# Redesigning a minibinder against bacterial NAD kinase, mutation by mutation

The target is NAD kinase from Bacteria, and the sequence used may be only one domain of it.

Target sequence: MAVVVLFIHHDRPDASRLAAEAAGWLHGQGHSVRVPDDDPVGRDSADETLPPEEAARGADLAVSLGGDGTVLRTAELVAPWGVPVLGVNMGRLGYLTEVEAAGLEKALDRFWAGDYQLEARMTLAVTRDDDAERPMVALNDAVLVKSHSGHTVHIGVTISGRPFLDYAADGLIVATPTGSTAYNLSARGPIVSPRLRALLVTPVSAHMLFDRALVLEPTETVRVEVLDGTAAELIVDGCLQANLEPGRTVTCAAGECDARFVTFGERDFHHILKSKFGLADR

Starting binder sequence: SKLLKKMEEKLEEHLDEDDMDYISAKLQIRIFKNRVGEDVDDDDLSDEDIEFGEEILELIQFFIDWRNR

Predicted starting complex, target first:
């Protein structure tokens, strides 16, 4: 008897239909279905609802029904609970989804049979100096970007307690290896295997000679200070979290808990990269 | 501006909001807006700003092409 929590991209009718089908299958096997209490779609199929931050408490599996964005949010919410995530895509598979909708029941059968692996992915802990008791969890990245036109943002970076550099740039990215293929990629940062442990620091449109990304050990910390003149926006996994006035700091470090992804060994990172860039097999 | 509007329309018409590439492109568009301002006329954009905006359009097209592949 297991508890499965569903995280559903609610603007997709296909995800809603699949949620009902998944719930029916799980109930037929004697399992319980849980849904976050703010979910407008899956509540009718749930045996229990809980607040999103507690939805994975004591669950055996989290299933994300949507795309990579839904997987991202699922991983952020469930990583503190140590619950594995199965990403189910309603369309073309991305970097984070494991199976397409048509394969969901087979994937669940394989999970209960123990025919799967768990892939640990490093998370990022993002701590504001003005809210240090509530660190944020990111799977991909924390990004500082300038708030206003006509101004370069100045960002002071301290690495492991030692001042490193004052960047003059449009922004700065602190990313995980999983996040290396998100905004970091667009900013021409290095592509990193999501199974590695590292912190990536990548400037955005630097107005200085040093514009290279850094790859740091996972035990290091990166503190970012908004220097003079203008505020910066803090964006975590694509979501605006704060406007940071000059003098504010944000500290990034490896998260205390990894995200745990269910894999079946049939998709790999290198194949996804070849597909994305249109690279032919040799 | 027409350039900004073109970016937003191309993104919204061709990529799903739950796609990682959508999320990344939307952040690029936000950086463009913060660089030039929301209500700027195209005639007031520098050559550097136009080039940046065109690079964002190329990025969005790259993502669209991958989705269709």
């Amino acid at each position: 008897m297991a508890v499965v929590v569903l995280f559903i991209h609610h603007d997709r009718p296909d995800a809603s239909r699949l949620a009902a089908e998944a719930a029916g299958w799980l109930h037929g096997q004697g399992h319980s279905v849980r849904v976050p209490d703010d979910d407008p779609v899956g509540r009718d199929s749930a045996d229990e609802t809980l607040p999103p931050e507690e939805a994975a408490r004591g669950a055996d599996l989290a299933v994300s029904l949507g795309g990579d964005g839904t997987v991202l949010r699922t991983a952020e919410l469930v990583a503190p609970w140590g619950v594995p995530v199965l990403g189910v895509n309603m369309g073309r598979l991305g970097y984070l989804t494991e199976v397409e909708a048509a394969g969901l029941e087979k994937a669940l059968d394989r999970f209960w049979a123990g025919d799967y692996q768990l892939e640990a992915r490093m998370t990022l802990a993002v701590t504001r100096d003005d809210d240090a008791e509530r660190p944020m969890v990111a799977l991909n990245d924390a990004v500082l970007v300038k708030s206003h036109s006509g101004h370069t943002v100045h960002i002071g970076v301290t690495i492991s307690g030692r001042p490193f550099l004052d960047y003059a740039a449009d922004g700065l990215i602190v990313a995980t290896p999983t996040g290396s293929t998100a905004y970091n990629l667009s900013a021409r940062g290095p592509i990193v295997s999501p199974r590695l442990r590292a912190l990536l620091v990548t400037p955005v449109s630097a107005h200085m000679l040093f514009d290279r990304a850094l790859v740091l050990e996972p035990t290091e910390t990166v503190r970012v200070e908004v220097l003079d003149g203008t505020a910066a926006e803090l964006i975590v996994d694509g979501c605006l979290q704060a406007n940071l006035e000059p003098g504010r700091t944000v500290t990034c470090a490896a998260g205390e808990c990894d995200a745990r992804f269910v894999t079946f060994g049939e998709r790999d990172f290198h194949h996804i990269l070849k597909s994305k860039f249109g690279l032919a097999d040799r | 501006s027409k350039l900004l509007k073109k970016m937003e329309e191309k993104l919204e018409e061709h990529l799903d909001e739950d796609d990682m590439d959508y999320i990344s492109a939307k952040l690029q568009i936000r950086i463009f807006k913060n660089r030039v301002g929301e209500d700027v006329d195209d005639d007031d954009l520098s050559d550097e700003d136009i080039e940046f905006g065109e690079e964002i359009l190329e990025l969005i097209q790259f993502f669209i092409d991958w989705r269709n592949r």

Every structure and every binding effect described here was computed; none was measured in a laboratory.

## Aspartate 18 to asparagine, glutamine 28 to methionine, arginine 35 to glutamine, arginine 69 to valine

In the starting design, binder Asp18 sat in the loop before helix 2, against target His9, Gly67, Gly69 and Thr70, with hydrogen bonds to Thr70 and to the backbones of Gly67 and Thr70. On helix 2, Gln28 touched target Tyr183, and Arg35 formed a salt bridge with Asp170. At the binder's C-terminus, the side chain of Arg69 hydrogen-bonded to the backbone of Lys276. This variant changed all four.

Predicted binding was far weaker, and the starting design remained the best design so far. The model gave no dependable placement for the variant, so there were no new contacts to read. Two mutations removed a positive charge and one removed a negative charge, but their effects cannot be separated.

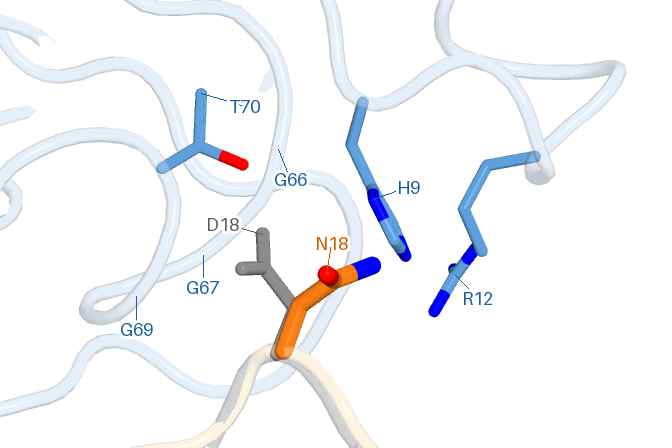
Aspartate 18 to asparagine, laid onto the earlier design's pose, with the old side chain in gray, the new one in orange and target residues including His9, Gly67, Gly69 and Thr70 in blue. Dashes in these pictures mark polar contacts in a single prediction; the text follows the consensus of the predictions, so the two can differ.

## Glutamate 17 to arginine, phenylalanine 62 to leucine, arginine 67 to glutamate, arginine 69 to isoleucine

Binder Glu17 lay against target His9, uncomfortably near the like-charged Asp11. On helix 3, Phe62 touched Lys276 and Phe277, while Arg67 only grazed Arg92. Arg69 made the Lys276 bond already described, and its own backbone hydrogen-bonded to Arg92.

The variant was predicted to weaken binding, so the starting design was kept. Arg17 had no lasting contact with the target, Leu62 kept Phe277 but lost Lys276, and Glu67 still only brushed Arg92. Ile69 kept the backbone bond to Arg92, but its nonpolar side chain could not replace arginine's hydrogen bond to Lys276. That loss may have contributed, though four mutations arrived together.

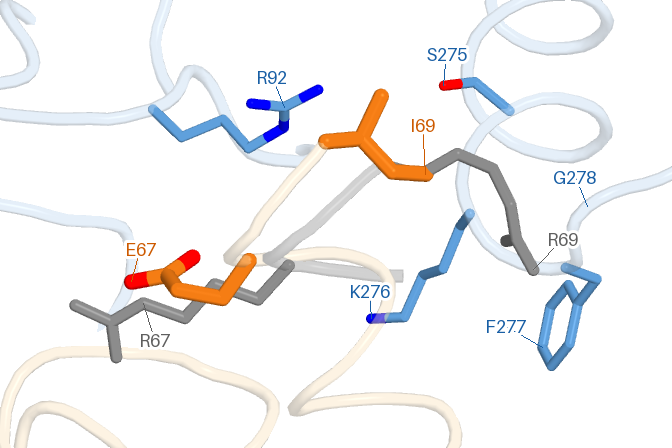
Arginine 69 to isoleucine and arginine 67 to glutamate, shown with target residues including Arg92, Ser275, Lys276 and Phe277.

## Arginine 30 to tyrosine

Binder Arg30, on helix 2, formed a salt bridge with Glu233 on a target strand. Tyrosine replaced it, with nothing else altered.

This single mutation was predicted to be very harmful, and the best design so far did not change. No trustworthy pose emerged. The likeliest reason is the loss of a positive charge opposite Glu233, perhaps made worse by a bulky aromatic ring in its place.

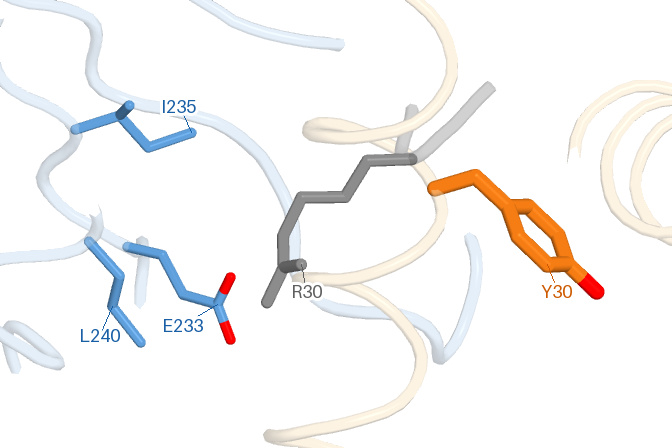
Arginine 30 to tyrosine, shown with target residues Glu233, Ile235 and Leu240.

## Isoleucine 23 to threonine, arginine 30 to histidine, arginine 35 to serine

All three positions lie on helix 2. Binder Ile23 only skimmed target Gly69 and Gly238, Arg30 held its salt bridge with Glu233, and Arg35 touched Lys146 while pairing with Asp170.

The variant ranked about level with the starting design, which was retained. His30 still touched Glu233 and hydrogen-bonded to it, and Ser35 hydrogen-bonded to Lys146. These polar contacts may have offset the two lost salt bridges. Elsewhere, binder Ser24 exchanged its bond to Ser186 for one to the backbone of Tyr183.

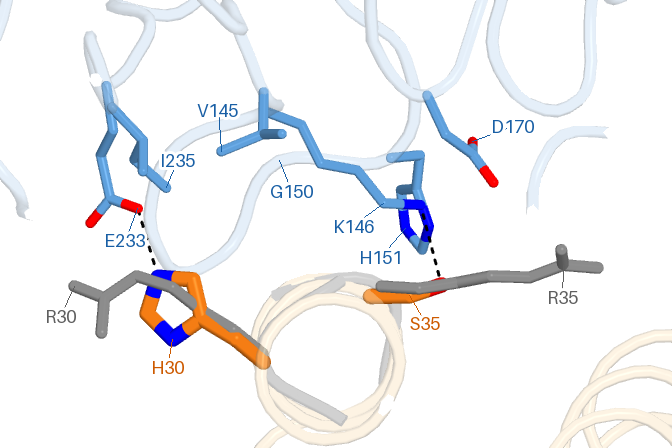
Arginine 35 to serine and arginine 30 to histidine, shown with target residues including Lys146, Asp170 and Glu233.

## Arginine 35 to glutamate, valine 36 to threonine, arginine 67 to serine

Here binder Arg35, with its Asp170 salt bridge, was changed alongside two residues at the margins: Val36, lightly touching target Ser149, and Arg67, lightly touching Arg92.

Predicted binding was weaker, and the starting design stayed in place. Glu35 gained a salt bridge with Lys146 but now sat near Asp170, which carries the same negative charge. That repulsion probably outweighed the gain, although the other mutations could have contributed. Thr36 and Ser67 made only slight contacts, as their predecessors had.

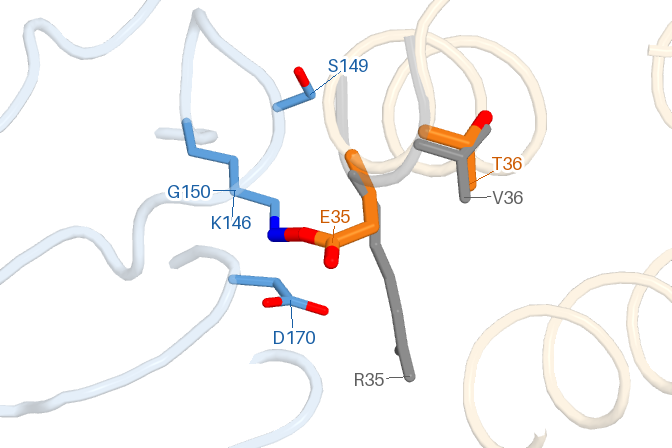
Arginine 35 to glutamate and valine 36 to threonine, shown with target residues Lys146, Ser149, Gly150 and Asp170.

## Aspartate 18 to leucine, leucine 27 to valine, phenylalanine 63 to glutamine, arginine 69 to tryptophan

Binder Asp18 held the hydrogen-bonded site around target Gly67 and Thr70. Leu27 filled a greasy patch formed by Val143, Tyr183 and Ile235, Phe63 lay against Lys276, and Arg69 bonded to the Lys276 backbone.

The variant ranked far lower, leaving the starting design as the best so far. Its pose could not be relied on. Leucine cannot form the hydrogen bonds that the Asp18 side chain made, which is a plausible cause, but any of the four mutations may share the blame.

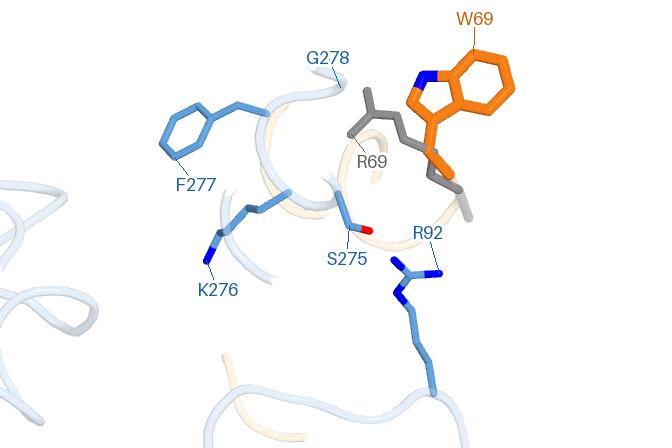
Arginine 69 to tryptophan, laid onto the earlier design's pose, shown with target residues including Arg92, Ser275, Lys276 and Phe277.

## Aspartate 19 to serine, leucine 59 to glutamate, arginine 67 to alanine

Binder Asp19 had no stable contact with the target. Leu59, on helix 3, just reached Ser186, and Arg67 was marginal beside Arg92.

This variant was predicted to strengthen binding and became the best design so far, carrying all three mutations forward. Glu59 now touched Ser186 and hydrogen-bonded to it, as did the unchanged Gln28. The backbone of Ala67 hydrogen-bonded to Arg92. Replacing a nonpolar side chain with a polar one beside a serine may have helped, but the three mutations were not tested separately.

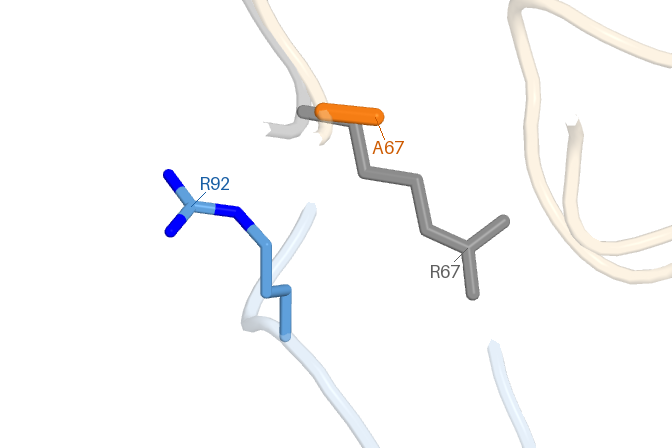
Arginine 67 to alanine, shown with target residue Arg92.

## Lysine 26 to arginine

Binder Lys26, on helix 2, made no steady contact with the target. Arginine took its place.

The mutation was predicted to be harmless, with no real change in rank, and it was not carried forward. Arg26 did not settle against the target either. One positive side chain had replaced another away from the interface, so little difference would be expected.

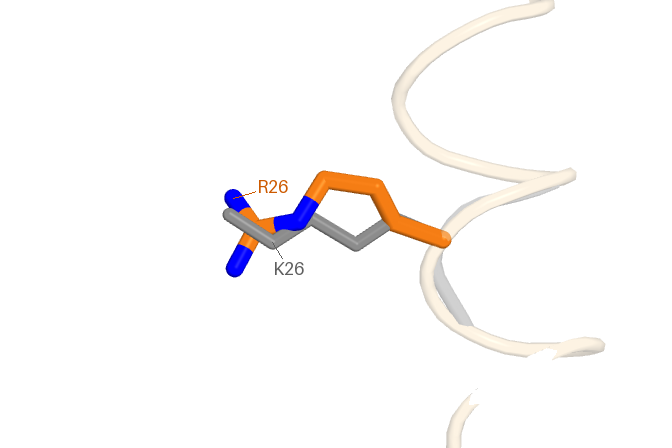
Lysine 26 to arginine, with no target residue close enough to be drawn.

## Glutamate 17 to alanine, asparagine 34 to tryptophan, phenylalanine 62 to tyrosine

Binder Asn34, near the end of helix 2, was richly bonded: its side chain to the backbone of target Lys146, its backbone to that of Ser149, and a further hydrogen bond to Glu233. Glu17 lay against His9, and Phe62 against Lys276 and Phe277.

Predicted binding fell sharply, and the best design so far was unchanged. The variant had no reliable pose. Tryptophan is much larger than asparagine and mostly nonpolar, so it probably could not take over this polar role. Still, the variant does not isolate that mutation.

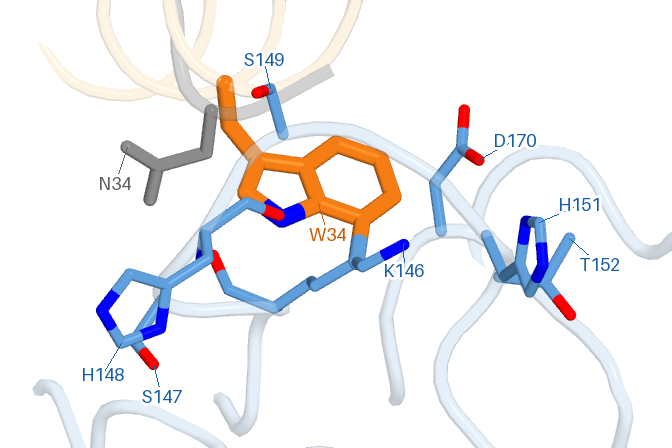
Asparagine 34 to tryptophan, shown with target residues including Lys146, Ser147, Ser149 and Asp170.

## Isoleucine 31 to valine

Binder Ile31, in the middle of helix 2, rested on target Val145 and Tyr183. It was shortened to valine, the only mutation in this variant.

Predicted binding was stronger, and valine 31 joined the best design so far. Val31 kept both contacts and also touched Asp170, while Gln28 gained contact with Ser186. A slightly smaller nonpolar side chain may simply fit better here, though the contacts changed too little to settle the point.

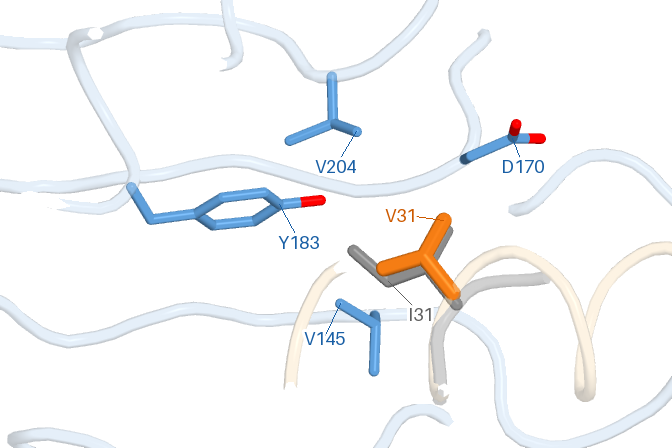
Isoleucine 31 to valine, shown with target residues Val145, Asp170, Tyr183 and Val204.

## Glutamate 17 to valine, arginine 35 to lysine, tryptophan 66 to aspartate, arginine 69 to proline

Binder Glu17 touched target His9, and Arg35 paired with Asp170. Trp66, on helix 3, covered Ser275 and Lys276, with a hydrogen bond to Ser275 and a backbone bond to Arg92. The side chain of Arg69 bonded to the backbones of Ser275 and Lys276.

The variant neither gained nor lost noticeably in predicted binding, and it was set aside. Lys35 preserved the salt bridge with Asp170. Asp66 formed new salt bridges with Arg92 and Lys276, which may have compensated for the lost aromatic surface and for Pro69, which no longer held the target.

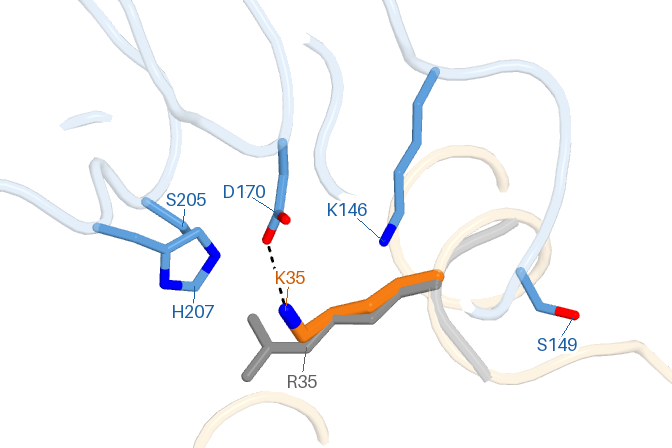
Arginine 35 to lysine, shown with target residues including Lys146, Ser149 and Asp170.

## Histidine 14 to phenylalanine, aspartate 47 to glutamate, phenylalanine 52 to leucine, phenylalanine 62 to glutamine

Binder His14 and Asp47 had no steady contact with the target. Phe52 lightly touched Asp170 and Ser205, while Phe62 lay against Lys276 and Phe277.

The variant ranked higher and became the best design so far, with all four mutations kept. Yet Gln62 only skimmed Lys276 and Phe277, Leu52 kept a faint touch on Ser205, and Phe14 and Glu47 stayed clear of the target. Trp66 gained contact with Gly94, but several other contacts disappeared. The contacts do not explain the predicted improvement.

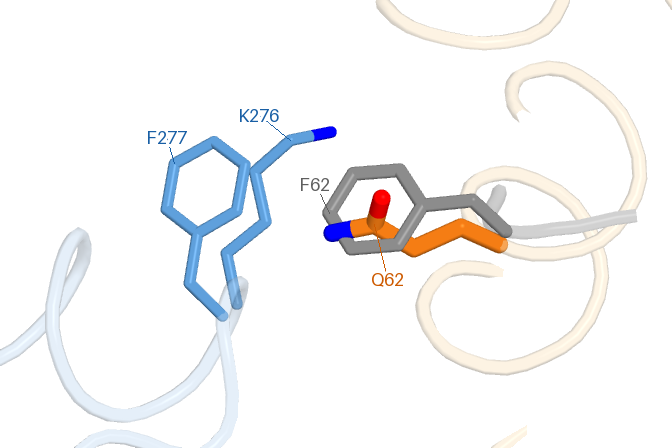
Phenylalanine 62 to glutamine, shown with target residues Lys276 and Phe277.

## Glutamine 28 to aspartate, arginine 30 to asparagine, valine 31 to leucine, tryptophan 66 to threonine

Binder Gln28 now touched target Tyr183 and hydrogen-bonded to Ser186. Arg30 paired with Glu233, Val31 met Val145 and Tyr183, and Trp66 spread over Gly94, Tyr95, Ile272, Ser275 and Lys276.

Predicted binding was far weaker, so the best design so far held its place. No pose could be trusted. Losing the positive charge facing Glu233 and the broad aromatic surface of Trp66 could both have hurt, but the variant cannot apportion the damage.

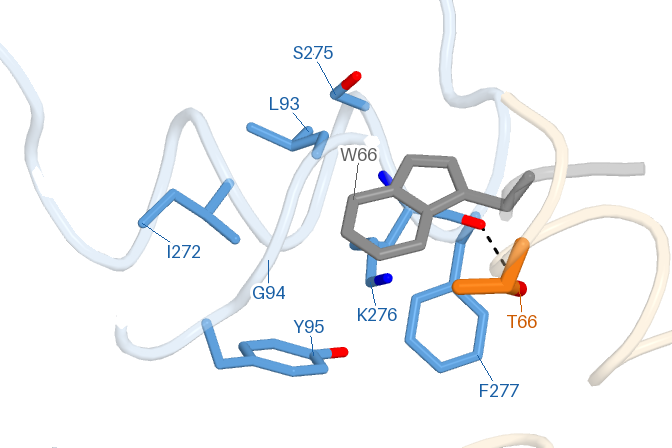
Tryptophan 66 to threonine, shown with target residues including Gly94, Tyr95, Ile272, Ser275 and Lys276.

## Methionine 20 to valine, serine 24 to leucine, arginine 69 to phenylalanine

Binder Met20, at the start of helix 2, reached target Asp68, Leu72, Tyr95, Leu96 and Asn140. Ser24 lightly touched Ala182 and Tyr183. Arg69 lay against the like-charged Arg92, its side chain bonded to the backbone of Leu93.

The variant was predicted to weaken binding greatly and was not adopted. Val20 kept only Asp68, probably because its side chain is shorter. Leu24 made fuller contact with Ala182 and Tyr183, but Gln28 lost Ser186, and Phe69 merely grazed Arg92. The three mutations share the result.

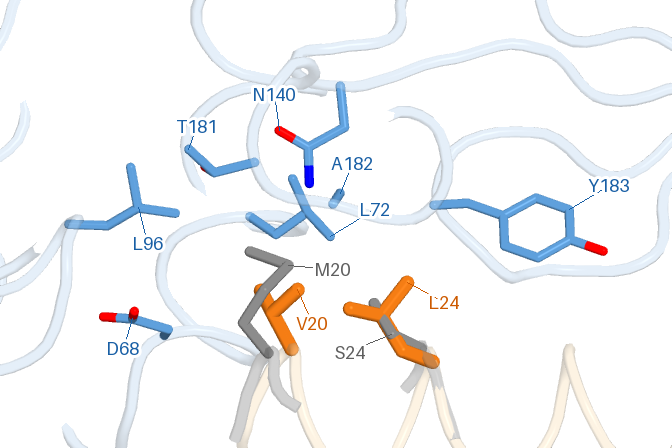
Methionine 20 to valine and serine 24 to leucine, shown with target residues including Asp68, Leu72, Leu96, Ala182 and Tyr183.

## Glutamine 28 to methionine

Binder Gln28 touched target Tyr183 and Ser186 and hydrogen-bonded to Ser186. Methionine was introduced alone.

Predicted binding was essentially unchanged, and glutamine was retained. Met28 still touched both target residues but lost the hydrogen bond. Its similar size and nonpolar contact may have made up for that loss.

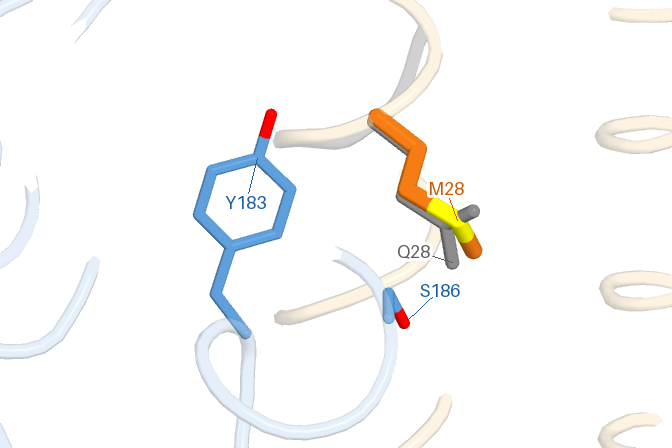
Glutamine 28 to methionine, shown with target residues Tyr183 and Ser186.

## Aspartate 18 to isoleucine

Binder Asp18 still held its place against target His9, Gly67, Gly69 and Thr70, with the same hydrogen bonds. Only this residue was changed.

The mutation was predicted to be severely harmful, and the best design so far kept its aspartate. The pose was not dependable. Isoleucine has no polar group in its side chain to replace aspartate's hydrogen bonds, which probably accounts for much of the loss.

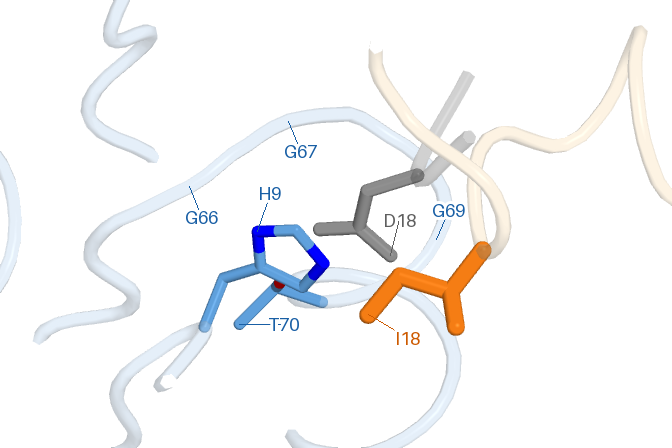
Aspartate 18 to isoleucine, shown with target residues His9, Gly66, Gly67, Gly69 and Thr70.

## Aspartate 18 to leucine, glutamine 28 to asparagine, valine 31 to lysine

This variant changed binder Asp18 again, together with Gln28, which contacted target Tyr183 and Ser186, and Val31, which contacted Val145 and Tyr183.

It ranked far lower, and the best design so far stood. Once more the model offered no credible pose. Leucine 18 lacks aspartate's polar group, and lysine 31 puts a charge where a nonpolar side chain had met Val145. Either could have contributed.

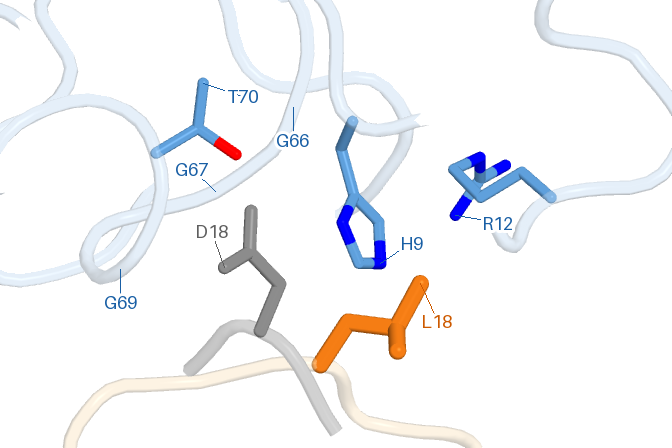
Aspartate 18 to leucine, laid onto the earlier design's pose, shown with target residues including His9, Gly67, Gly69 and Thr70.

## The best design overall

The best design overall was the variant that introduced glutamine 62, built on the earlier gains that included glutamate 59 and valine 31. It was predicted to bind far more strongly than the starting design.

Best binder sequence: SKLLKKMEEKLEEFLDEDSMDYISAKLQIRVFKNRVGEDVDDDDLSEEDIELGEEILEEIQQFIDWANR

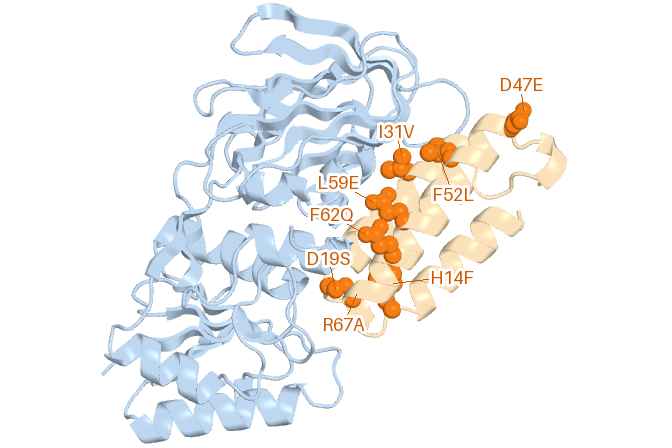
The whole final complex, with the target in pale blue, the binder in pale orange and the side chains that differ from the start as orange spheres.

## What this target wants from a binder

The predictions favor an aspartate at binder position 18, facing target Gly67, Gly69 and Thr70. Isoleucine alone was predicted to be severely harmful there, and the variants with leucine or asparagine also fell far. Position 30 favors a positive charge toward Glu233. Tyrosine alone did badly, while histidine was tolerated in a mixed variant.

Along helix 2, position 31 favors a compact nonpolar side chain, with valine ahead of isoleucine. Position 28 accepts glutamine or methionine. Met20, Leu27 and Asn34 look worth keeping for their nonpolar or hydrogen-bonding roles, but their replacements were only tested in groups. At position 35, arginine or lysine suits Asp170 and serine was tolerated in company, whereas glutamate is best avoided because it brings like charges together.

On helix 3, glutamate 59 suits Ser186, and position 62 need not be aromatic. Position 66 favors broad tryptophan contact, though aspartate was tolerated in a mixed variant when it formed salt bridges. Arg69 can bond to the target's backbone, but a variant with proline there held level, so its importance remains uncertain. Above all, the predictions warn against placing nonpolar side chains at position 18 or giving up the charge pairing at position 30.